# Mutating a minibinder against the ribonuclease P protein component

The target is the protein component of ribonuclease P from Bacillota.

Target sequence: MKLYHSICENRDFRRLYTRGKSVVGRTLVTYAGRNREGCVRIGITTGKKVGNAVLRNRSRRIIREAFRTLAPRIKKGTDLIFVARTKTAYIKSTELLPEMEKQLRKIGVINFEKEG

Starting binder sequence: MSEAARRKQLTTAALNMLDQLGASKKTVRKVKRYVRRASVRQIRALLLYLIDLFFKQQKEDEKGENQ

In silico complex, binder last:
């Protein structure tokens, strides 16, 4: 069973860019909105300013790795777009993780960890 | 959401999209001047236009990289 799926349709990206909540950080921008699918869906985008194909692919990997850690805690019915910035490729996923968590907490789409 | 909050949200998204497109500092300054006087409807139209450019750029980049 998958914890999340990919956003595939341009209209879903447009909706999130135009109607979603966003948080801008130095190494990451996040857009978030609700969906009717009852699952978590994510998209990852990189722009020309991020760099060449190698840097864009590295940025995507770093974002994916950080998100994999947080995915179990994302509220069901959430769509997310993560946008790489120029510095994203130059940090480790472990360095991106706290920034991503902070942005998701600010948006309000991440559950508390269970208390022991 | 208030109109001021929506204007701010759309403006932020448009500027972020310009950044993703690799827009020059000159172009960013021109857009900032435009959005200061633009209506919410005009900023949304600008954003939709920029998103379409971004999708076209992504397809061209993937095509070139795969060839």
């Amino acid at each position: 069973m998958k914890l999340y799926h990919s956003i595939c349709e341009n209209r879903d990206f447009r909706r999130l860019y135009t109607r979603g909540k966003s948080v801008v950080g130095r190494t990451l921008v996040t857009y978030a909105g609700r969906n009717r699918e009852g699952c978590v869906r994510i998209g990852i985008t990189t722009g020309k300013k991020v760099g060449n194909a190698v840097l864009r692919n590295r940025s995507r990997r770093i974002i994916r790795e950080a998100f994999r850690t947080l995915a179990p805690r994302i509220k069901k019915g959430t769509d997310l777009i993560f946008v790489a910035r120029t510095k994203t490729a130059y940090i480790k996923s472990t360095e991106l993780l706290p920034e991503m968590e902070k942005q998701l907490r600010k948006i309000g789409v991440i559950n508390f960890e269970k208390e022991g | 959401m208030s109109e001021a909050a929506r204007r701010k949200q759309l403006t932020t998204a448009a500027l972020n999209m310009l950044d993703q497109l690799g827009a020059s500092k000159k172009t960013v300054r021109k857009v900032k001047r435009y959005v200061r006087r633009a209506s919410v409807r005009q900023i949304r139209a600008l954003l939709l236009y920029l998103i379409d450019l971004f999708f076209k750029q992504q397809k061209e980049d993937e095509k070139g990289e795969n060839q």

All structures and binding outcomes here come from computed models of the complex, not from measurements.

1. The first candidate changes the binder's glycine 22 to aspartate, in a loop where the glycine only grazes target Lys49. Predicted binding is about the same, and the starting design stays. Aspartate lies against target Lys48 and Lys49 but forms no salt bridge, which may be why the complementary charge adds little.

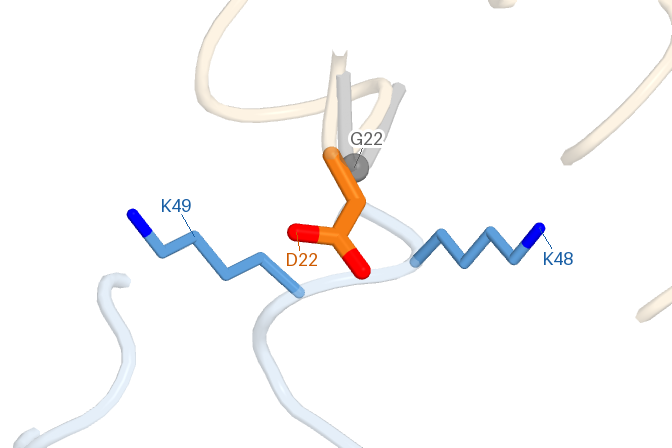
Glycine 22 to aspartate, with the old residue in gray, the new one in orange, and target Lys48 and Lys49 in blue. These views use one predicted model apiece and draw its polar contacts as dashes; a bond that most other predictions lack is treated as absent in the text.

2. This candidate changes alanine 13 to serine in helix 1 and glutamate 65 to aspartate in helix 3. The alanine brushes target Tyr17 and Tyr31, and the glutamate forms a salt bridge with target Arg56. Predicted binding is much stronger, and this becomes the best design so far. The serine hydrogen-bonds to Tyr31 and the backbone of Tyr17. The shorter aspartate keeps the salt bridge and meets target Ala53, while binder Asp61 settles against Arg56. Either mutation, or both, could account for the gain.

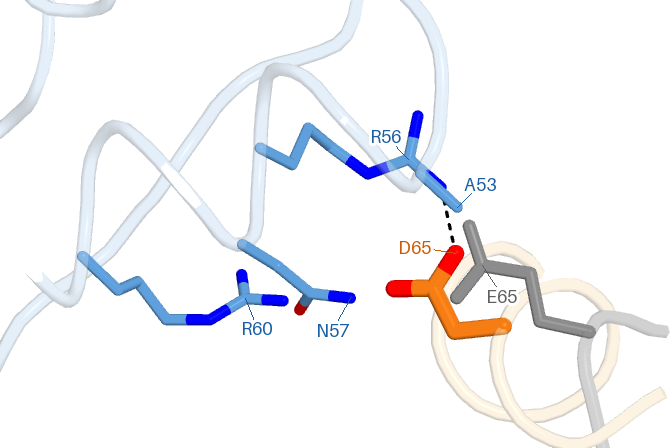
Glutamate 65 to aspartate, with target Ala53, Arg56, Asn57 and Arg60.

3. Next comes leucine 10 to methionine in helix 1, where the leucine hardly reaches target Thr18. Computed binding is essentially unchanged, so leucine stays. Methionine makes the same marginal contact, suggesting that this position contributes little.

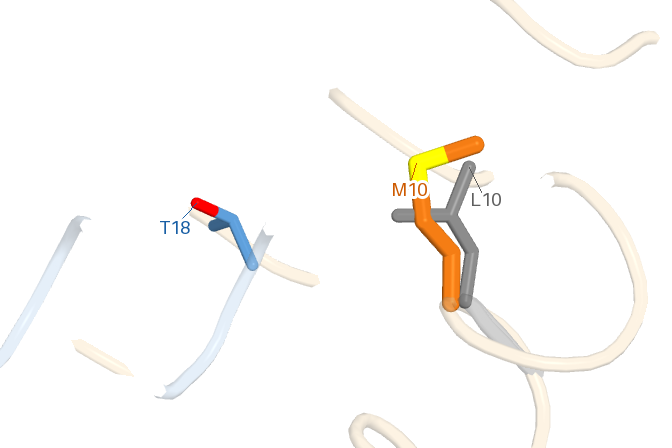
Leucine 10 to methionine, beside target Thr18.

4. In helix 3, isoleucine 51 to leucine is paired with aspartate 65 to glutamate. The isoleucine rests on target Arg14 and Tyr17, and the aspartate contacts target Ala53 and Arg56. The candidate is inferior by the score and is dropped. Leucine keeps the same partners, while glutamate trades Ala53 for an added salt bridge with target Arg60. Side-chain shape may matter at either site, but the contacts do not settle which.

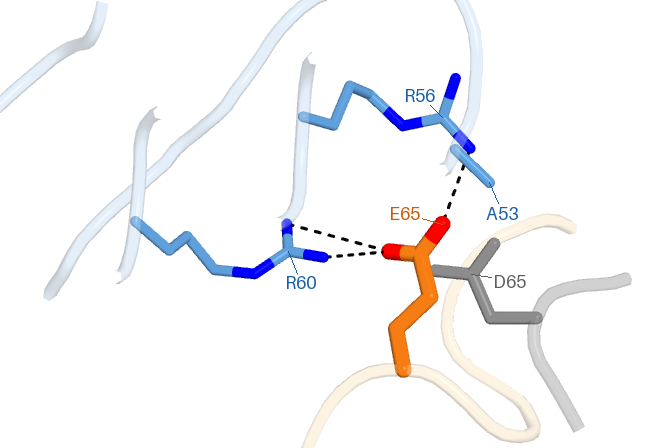
Aspartate 65 to glutamate, with the old binder laid onto the new pose near target Ala53, Arg56 and Arg60.

5. Here serine 13 to alanine accompanies isoleucine 51 to phenylalanine. The serine hydrogen-bonds to target Tyr17 and Tyr31, and the isoleucine lies on target Arg14 and Tyr17. The pair is predicted to destabilize the complex greatly. Alanine loses both hydrogen bonds. The phenylalanine also reaches target Asn10 and Phe13, but binder Phe55 loses its contact with Arg14. Lost polar bonds and crowding are both plausible causes.

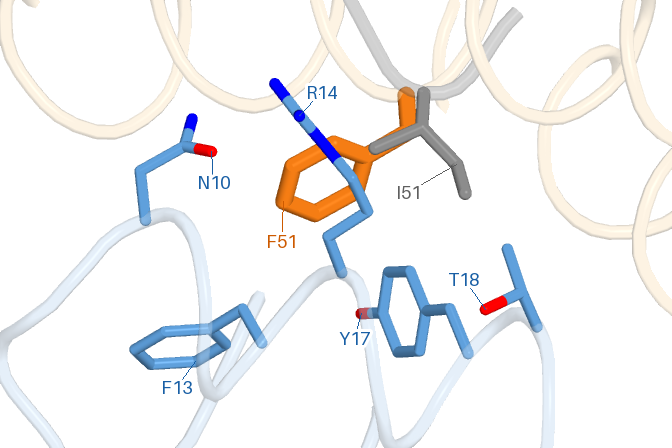
Isoleucine 51 to phenylalanine, with target Asn10, Phe13, Arg14, Tyr17 and Thr18.

6. Two helix 1 mutations come together: serine 13 to leucine and glutamine 20 to asparagine. The serine bonds to the two target tyrosines, while the glutamine touches target Val83 and shares a backbone hydrogen bond with target Lys48. Computed binding goes down sharply. Leucine cannot replace the serine's bonds, and the shorter asparagine no longer reaches Val83. The binder shifts, and its Gln9 and Asn16 lose their hydrogen bonds, suggesting that helix 1 sits less well.

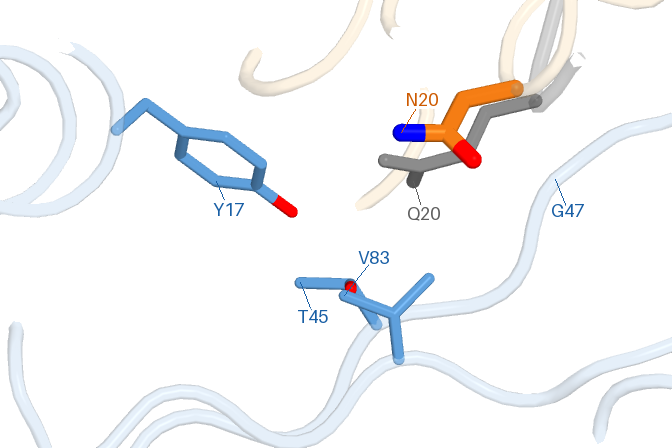
Glutamine 20 to asparagine, with target Tyr17, Thr45, Gly47 and Val83.

7. This candidate changes leucine 21 to phenylalanine in helix 1 and leucine 48 to tyrosine in helix 3. The first leucine skims target Lys48, and the second leans on target Arg14. Predicted binding is far weaker. The phenylalanine makes only glancing contacts, and the tyrosine adds target Thr18. Binder Asn16, Phe55 and Gln57 each lose a contact, so the added bulk may disturb the wider fit.

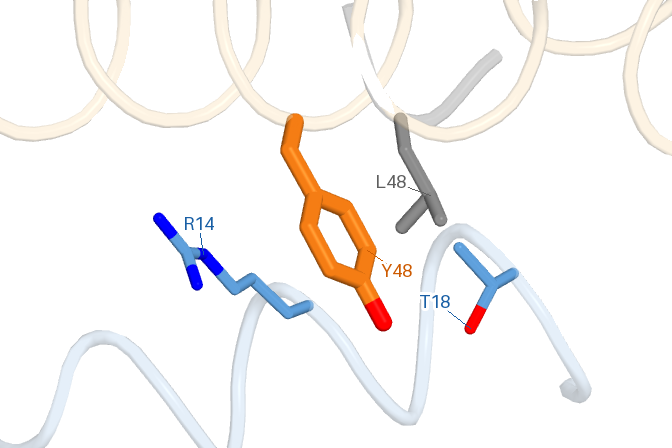
Leucine 48 to tyrosine, with target Arg14 and Thr18.

8. The mutation is aspartate 52 to glutamine in helix 3, where the aspartate forms a salt bridge with target Arg14. It is predicted to stabilize the complex and joins the best design so far. Glutamine has no lasting target contact, so the contacts do not explain the gain. Possibly the salt bridge does not repay the cost of drawing the charged aspartate out of water, or glutamine's greater preference for helices helps.

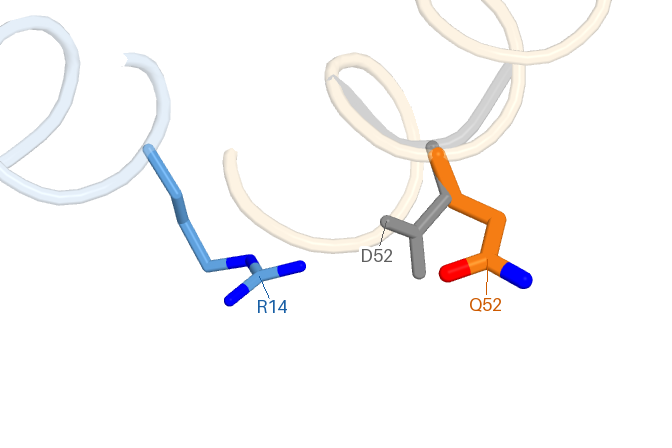
Aspartate 52 to glutamine, beside target Arg14.

9. Isoleucine 51 to methionine replaces the branched side chain that sits on target Arg14 and Tyr17. The candidate is far inferior by the score. Methionine touches the same residues, so the partners alone give no explanation. The more rigid isoleucine may fit this surface more closely and lose less freedom on binding.

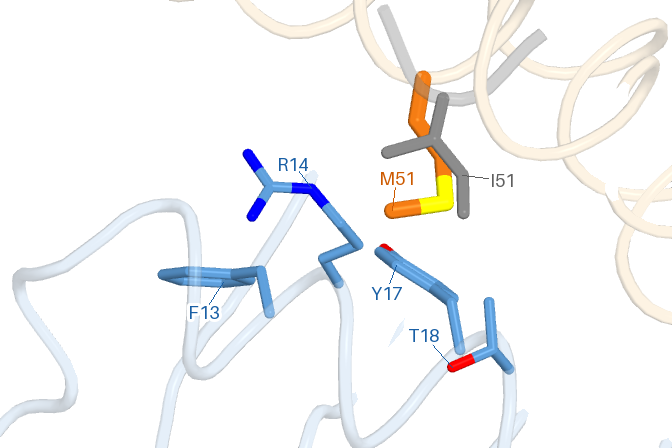
Isoleucine 51 to methionine, with target Phe13, Arg14, Tyr17 and Thr18.

10. Glutamine 9 to histidine, in helix 1, is combined with isoleucine 51 to tyrosine. The glutamine hydrogen-bonds to the target backbone at Arg19 and Gly20, and the isoleucine covers target Arg14 and Tyr17. Together they are expected to hurt considerably. Both rings find new hydrogen bonds, histidine to target Ser22 and the Tyr17 backbone, and tyrosine to target Asn10. However, binder Phe55 loses target Phe13 and Arg14, and binder Asp19 loses its salt bridge with target Arg85. The new contacts may displace more valuable ones.

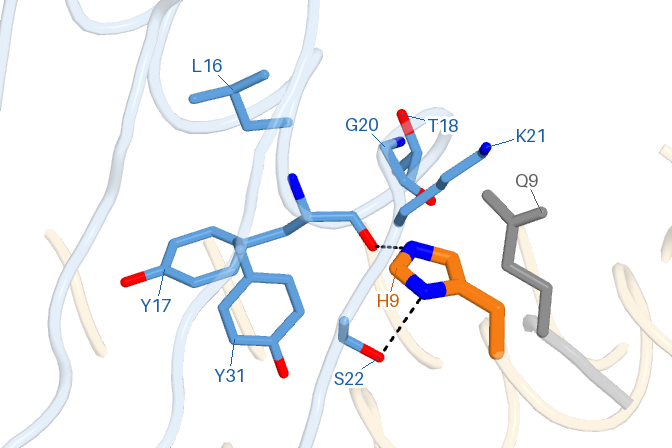
Glutamine 9 to histidine, with target residues including Tyr17, Gly20, Lys21, Ser22 and Tyr31.

11. Phenylalanine 55 to leucine alters a helix 3 residue that nestles against target Asn10, Phe13 and Arg14. Computed binding goes down. Leucine retains Asn10 and Phe13 but misses Arg14, and helix 1 loses polar contacts with target Tyr31 and Arg85. The broad aromatic ring probably spans this patch better and helps position the whole binder.

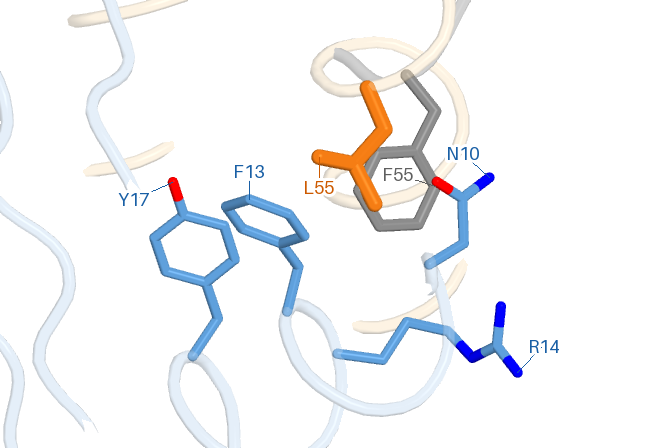
Phenylalanine 55 to leucine, with target Asn10, Phe13, Arg14 and Tyr17.

12. Serine 13 to alanine and asparagine 16 to arginine change neighboring turns of helix 1. Both old residues hydrogen-bond to target Tyr31, and the serine also bonds to the backbone of target Tyr17. Predicted binding is much weaker. Arginine keeps a bond to Tyr31, but alanine makes none, binder Gln9 loses its hydrogen bonds, and binder Asp19 parts from target Arg85. Either mutation could be unsettling this polar network.

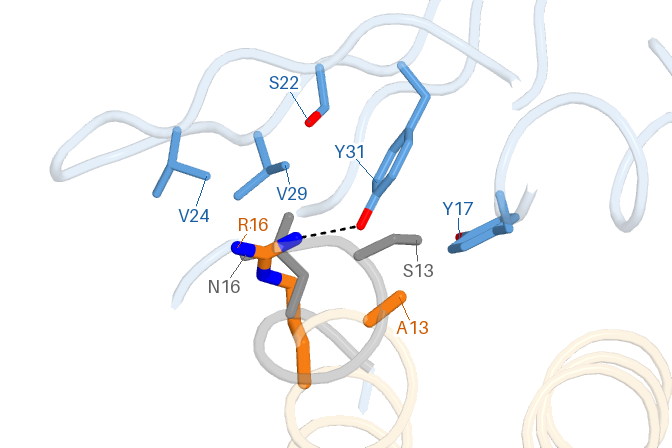
Asparagine 16 to arginine and serine 13 to alanine, with target Tyr17, Ser22, Val24, Val29 and Tyr31.

13. This candidate carries isoleucine 51 to tyrosine and glutamine 57 to aspartate, both in helix 3. The isoleucine contacts target Arg14 and Tyr17, and the glutamine lies along target Lys48. It is predicted to destabilize the complex severely. Aspartate gains a salt bridge with Lys48 and tyrosine hydrogen-bonds to target Asn10, but binder Phe55 loses Arg14. That loss echoes the earlier rings at position 51 and suggests crowding, though the aspartate may share the blame.

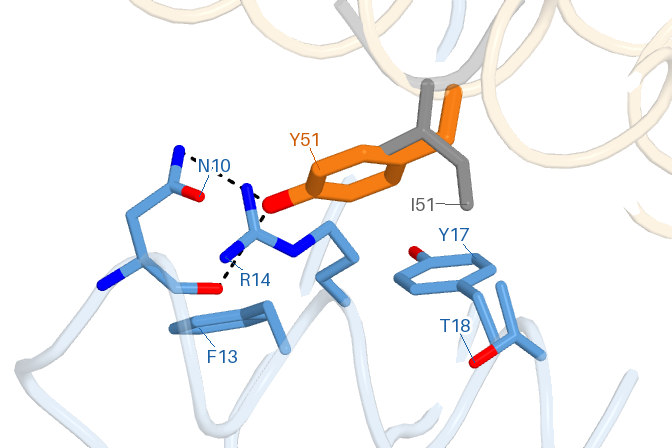
Isoleucine 51 to tyrosine, with target Asn10, Phe13, Arg14, Tyr17 and Thr18.

14. In helix 1, glutamine 20 to phenylalanine replaces a residue that hydrogen-bonds to target Thr45, touches target Val83 and pairs backbones with target Lys48. Computed binding goes up, making this the best design so far. The backbone bond survives, the ring fits against target Val29, Tyr31 and Val83, and binder Asn16 gains a hydrogen bond to target Ser22. Covering this largely nonpolar patch probably outweighs the lost bond to Thr45.

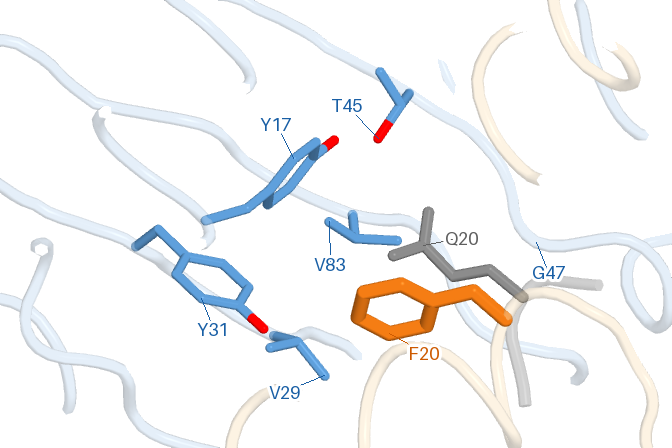
Glutamine 20 to phenylalanine, with target Tyr17, Val29, Tyr31, Thr45, Gly47 and Val83.

15. Isoleucine 51 to methionine returns, now with binder Phe20 present and the isoleucine still on target Arg14 and Tyr17. Predicted binding is weaker. Methionine keeps both partners and adds target Thr18, again suggesting that shape matters more here than reach.

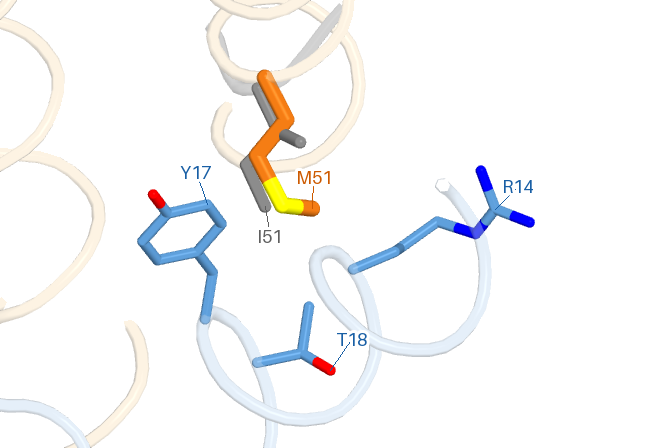
Isoleucine 51 to methionine, with target Arg14, Tyr17 and Thr18.

16. Asparagine 16 to glycine changes the helix 1 residue that hydrogen-bonds to target Ser22 and Tyr31. The mutation is expected to hurt a great deal. Glycine holds no stable contact, and binder Ser13 also lets go of Tyr31. The missing bonds are a likely cause, and glycine's flexibility may loosen the helix as well.

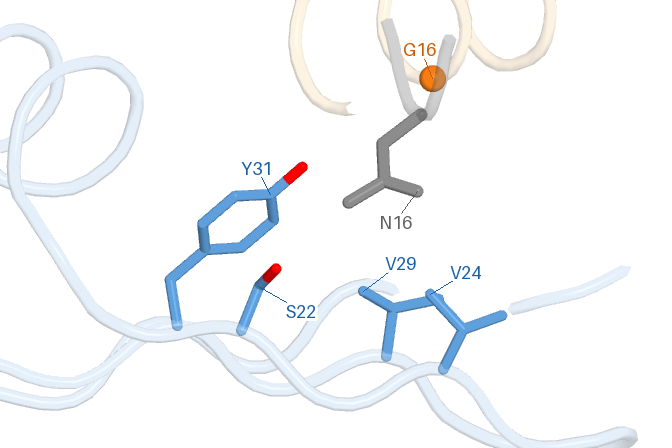
Asparagine 16 to glycine, with target Ser22, Val24, Val29 and Tyr31.

17. The next mutation is leucine 47 to glutamate in helix 3, where the leucine rests against target Thr18. Computed binding goes down steeply. Glutamate still touches Thr18, but binder Gln9 loses its bonds to the target backbone and binder Ser13 loses its bond to target Tyr31. A charge with no salt-bridge partner on the target may be costly here and may disturb helix 1.

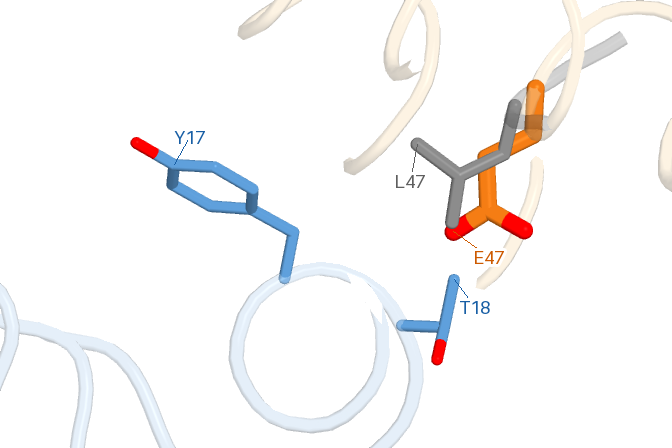
Leucine 47 to glutamate, with target Tyr17 and Thr18.

18. Asparagine 16 to arginine now appears alone, replacing the amide that bonds to target Ser22 and Tyr31. The candidate is inferior by the score. Arginine keeps Ser22 and reaches target Val24 but gives up Tyr31, while binder Gln9 and Ser13 lose their bonds to the target backbone. The long, charged side chain seems to fit this network less well than asparagine.

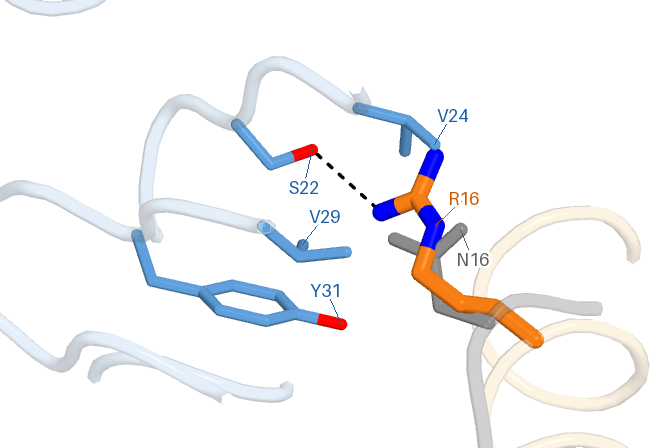
Asparagine 16 to arginine, with target Ser22, Val24, Val29 and Tyr31.

The best design overall is candidate 14, which carries alanine 13 to serine, glutamine 20 to phenylalanine, aspartate 52 to glutamine and glutamate 65 to aspartate. Its predicted binding is far stronger than that of the starting design, and its interface is modeled with confidence.

Final binder sequence: MSEAARRKQLTTSALNMLDFLGASKKTVRKVKRYVRRASVRQIRALLLYLIQLFFKQQKEDEKGDNQ

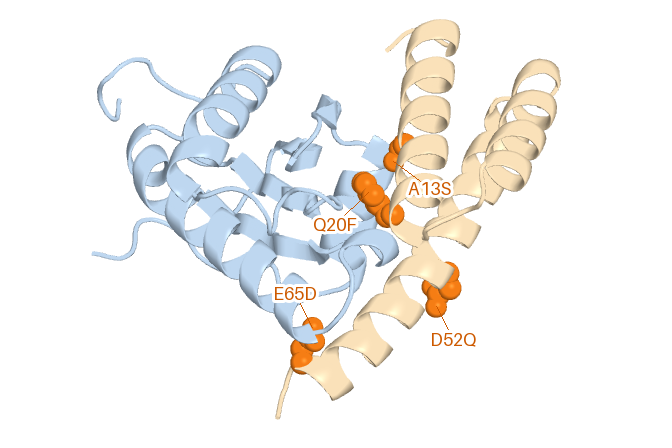
The whole final complex, with the target in pale blue, the binder in pale orange and the side chains that differ from the start as orange spheres.

On binder helix 1, the predictions favor neutral polar side chains followed by an aromatic anchor. Gln9, Ser13 and Asn16 hydrogen-bond to the target's backbone and to its Ser22 and Tyr31, while binder Phe20 covers target Val29, Tyr31 and Val83. Single mutations support Asn16 and Phe20, whereas the evidence for Gln9 and Ser13 comes from pairs.

On binder helix 3, they favor nonpolar side chains of particular shapes: Leu47 on target Thr18, the branched Ile51 on target Arg14 and Tyr17, and the aromatic Phe55 across target Asn10, Phe13 and Arg14. Neutral glutamine is preferred to aspartate at position 52. Binder Asp19, Asp61 and Asp65 meet the target's positive charges, though none is tested alone.

The predictions argue against glycine or arginine at binder position 16, glutamate at 47, methionine and probably aromatic rings at 51, and leucine at 55. An added hydrogen bond or salt bridge is no assurance of stronger predicted binding, especially when it comes with losses in the helix 1 network or around Phe55.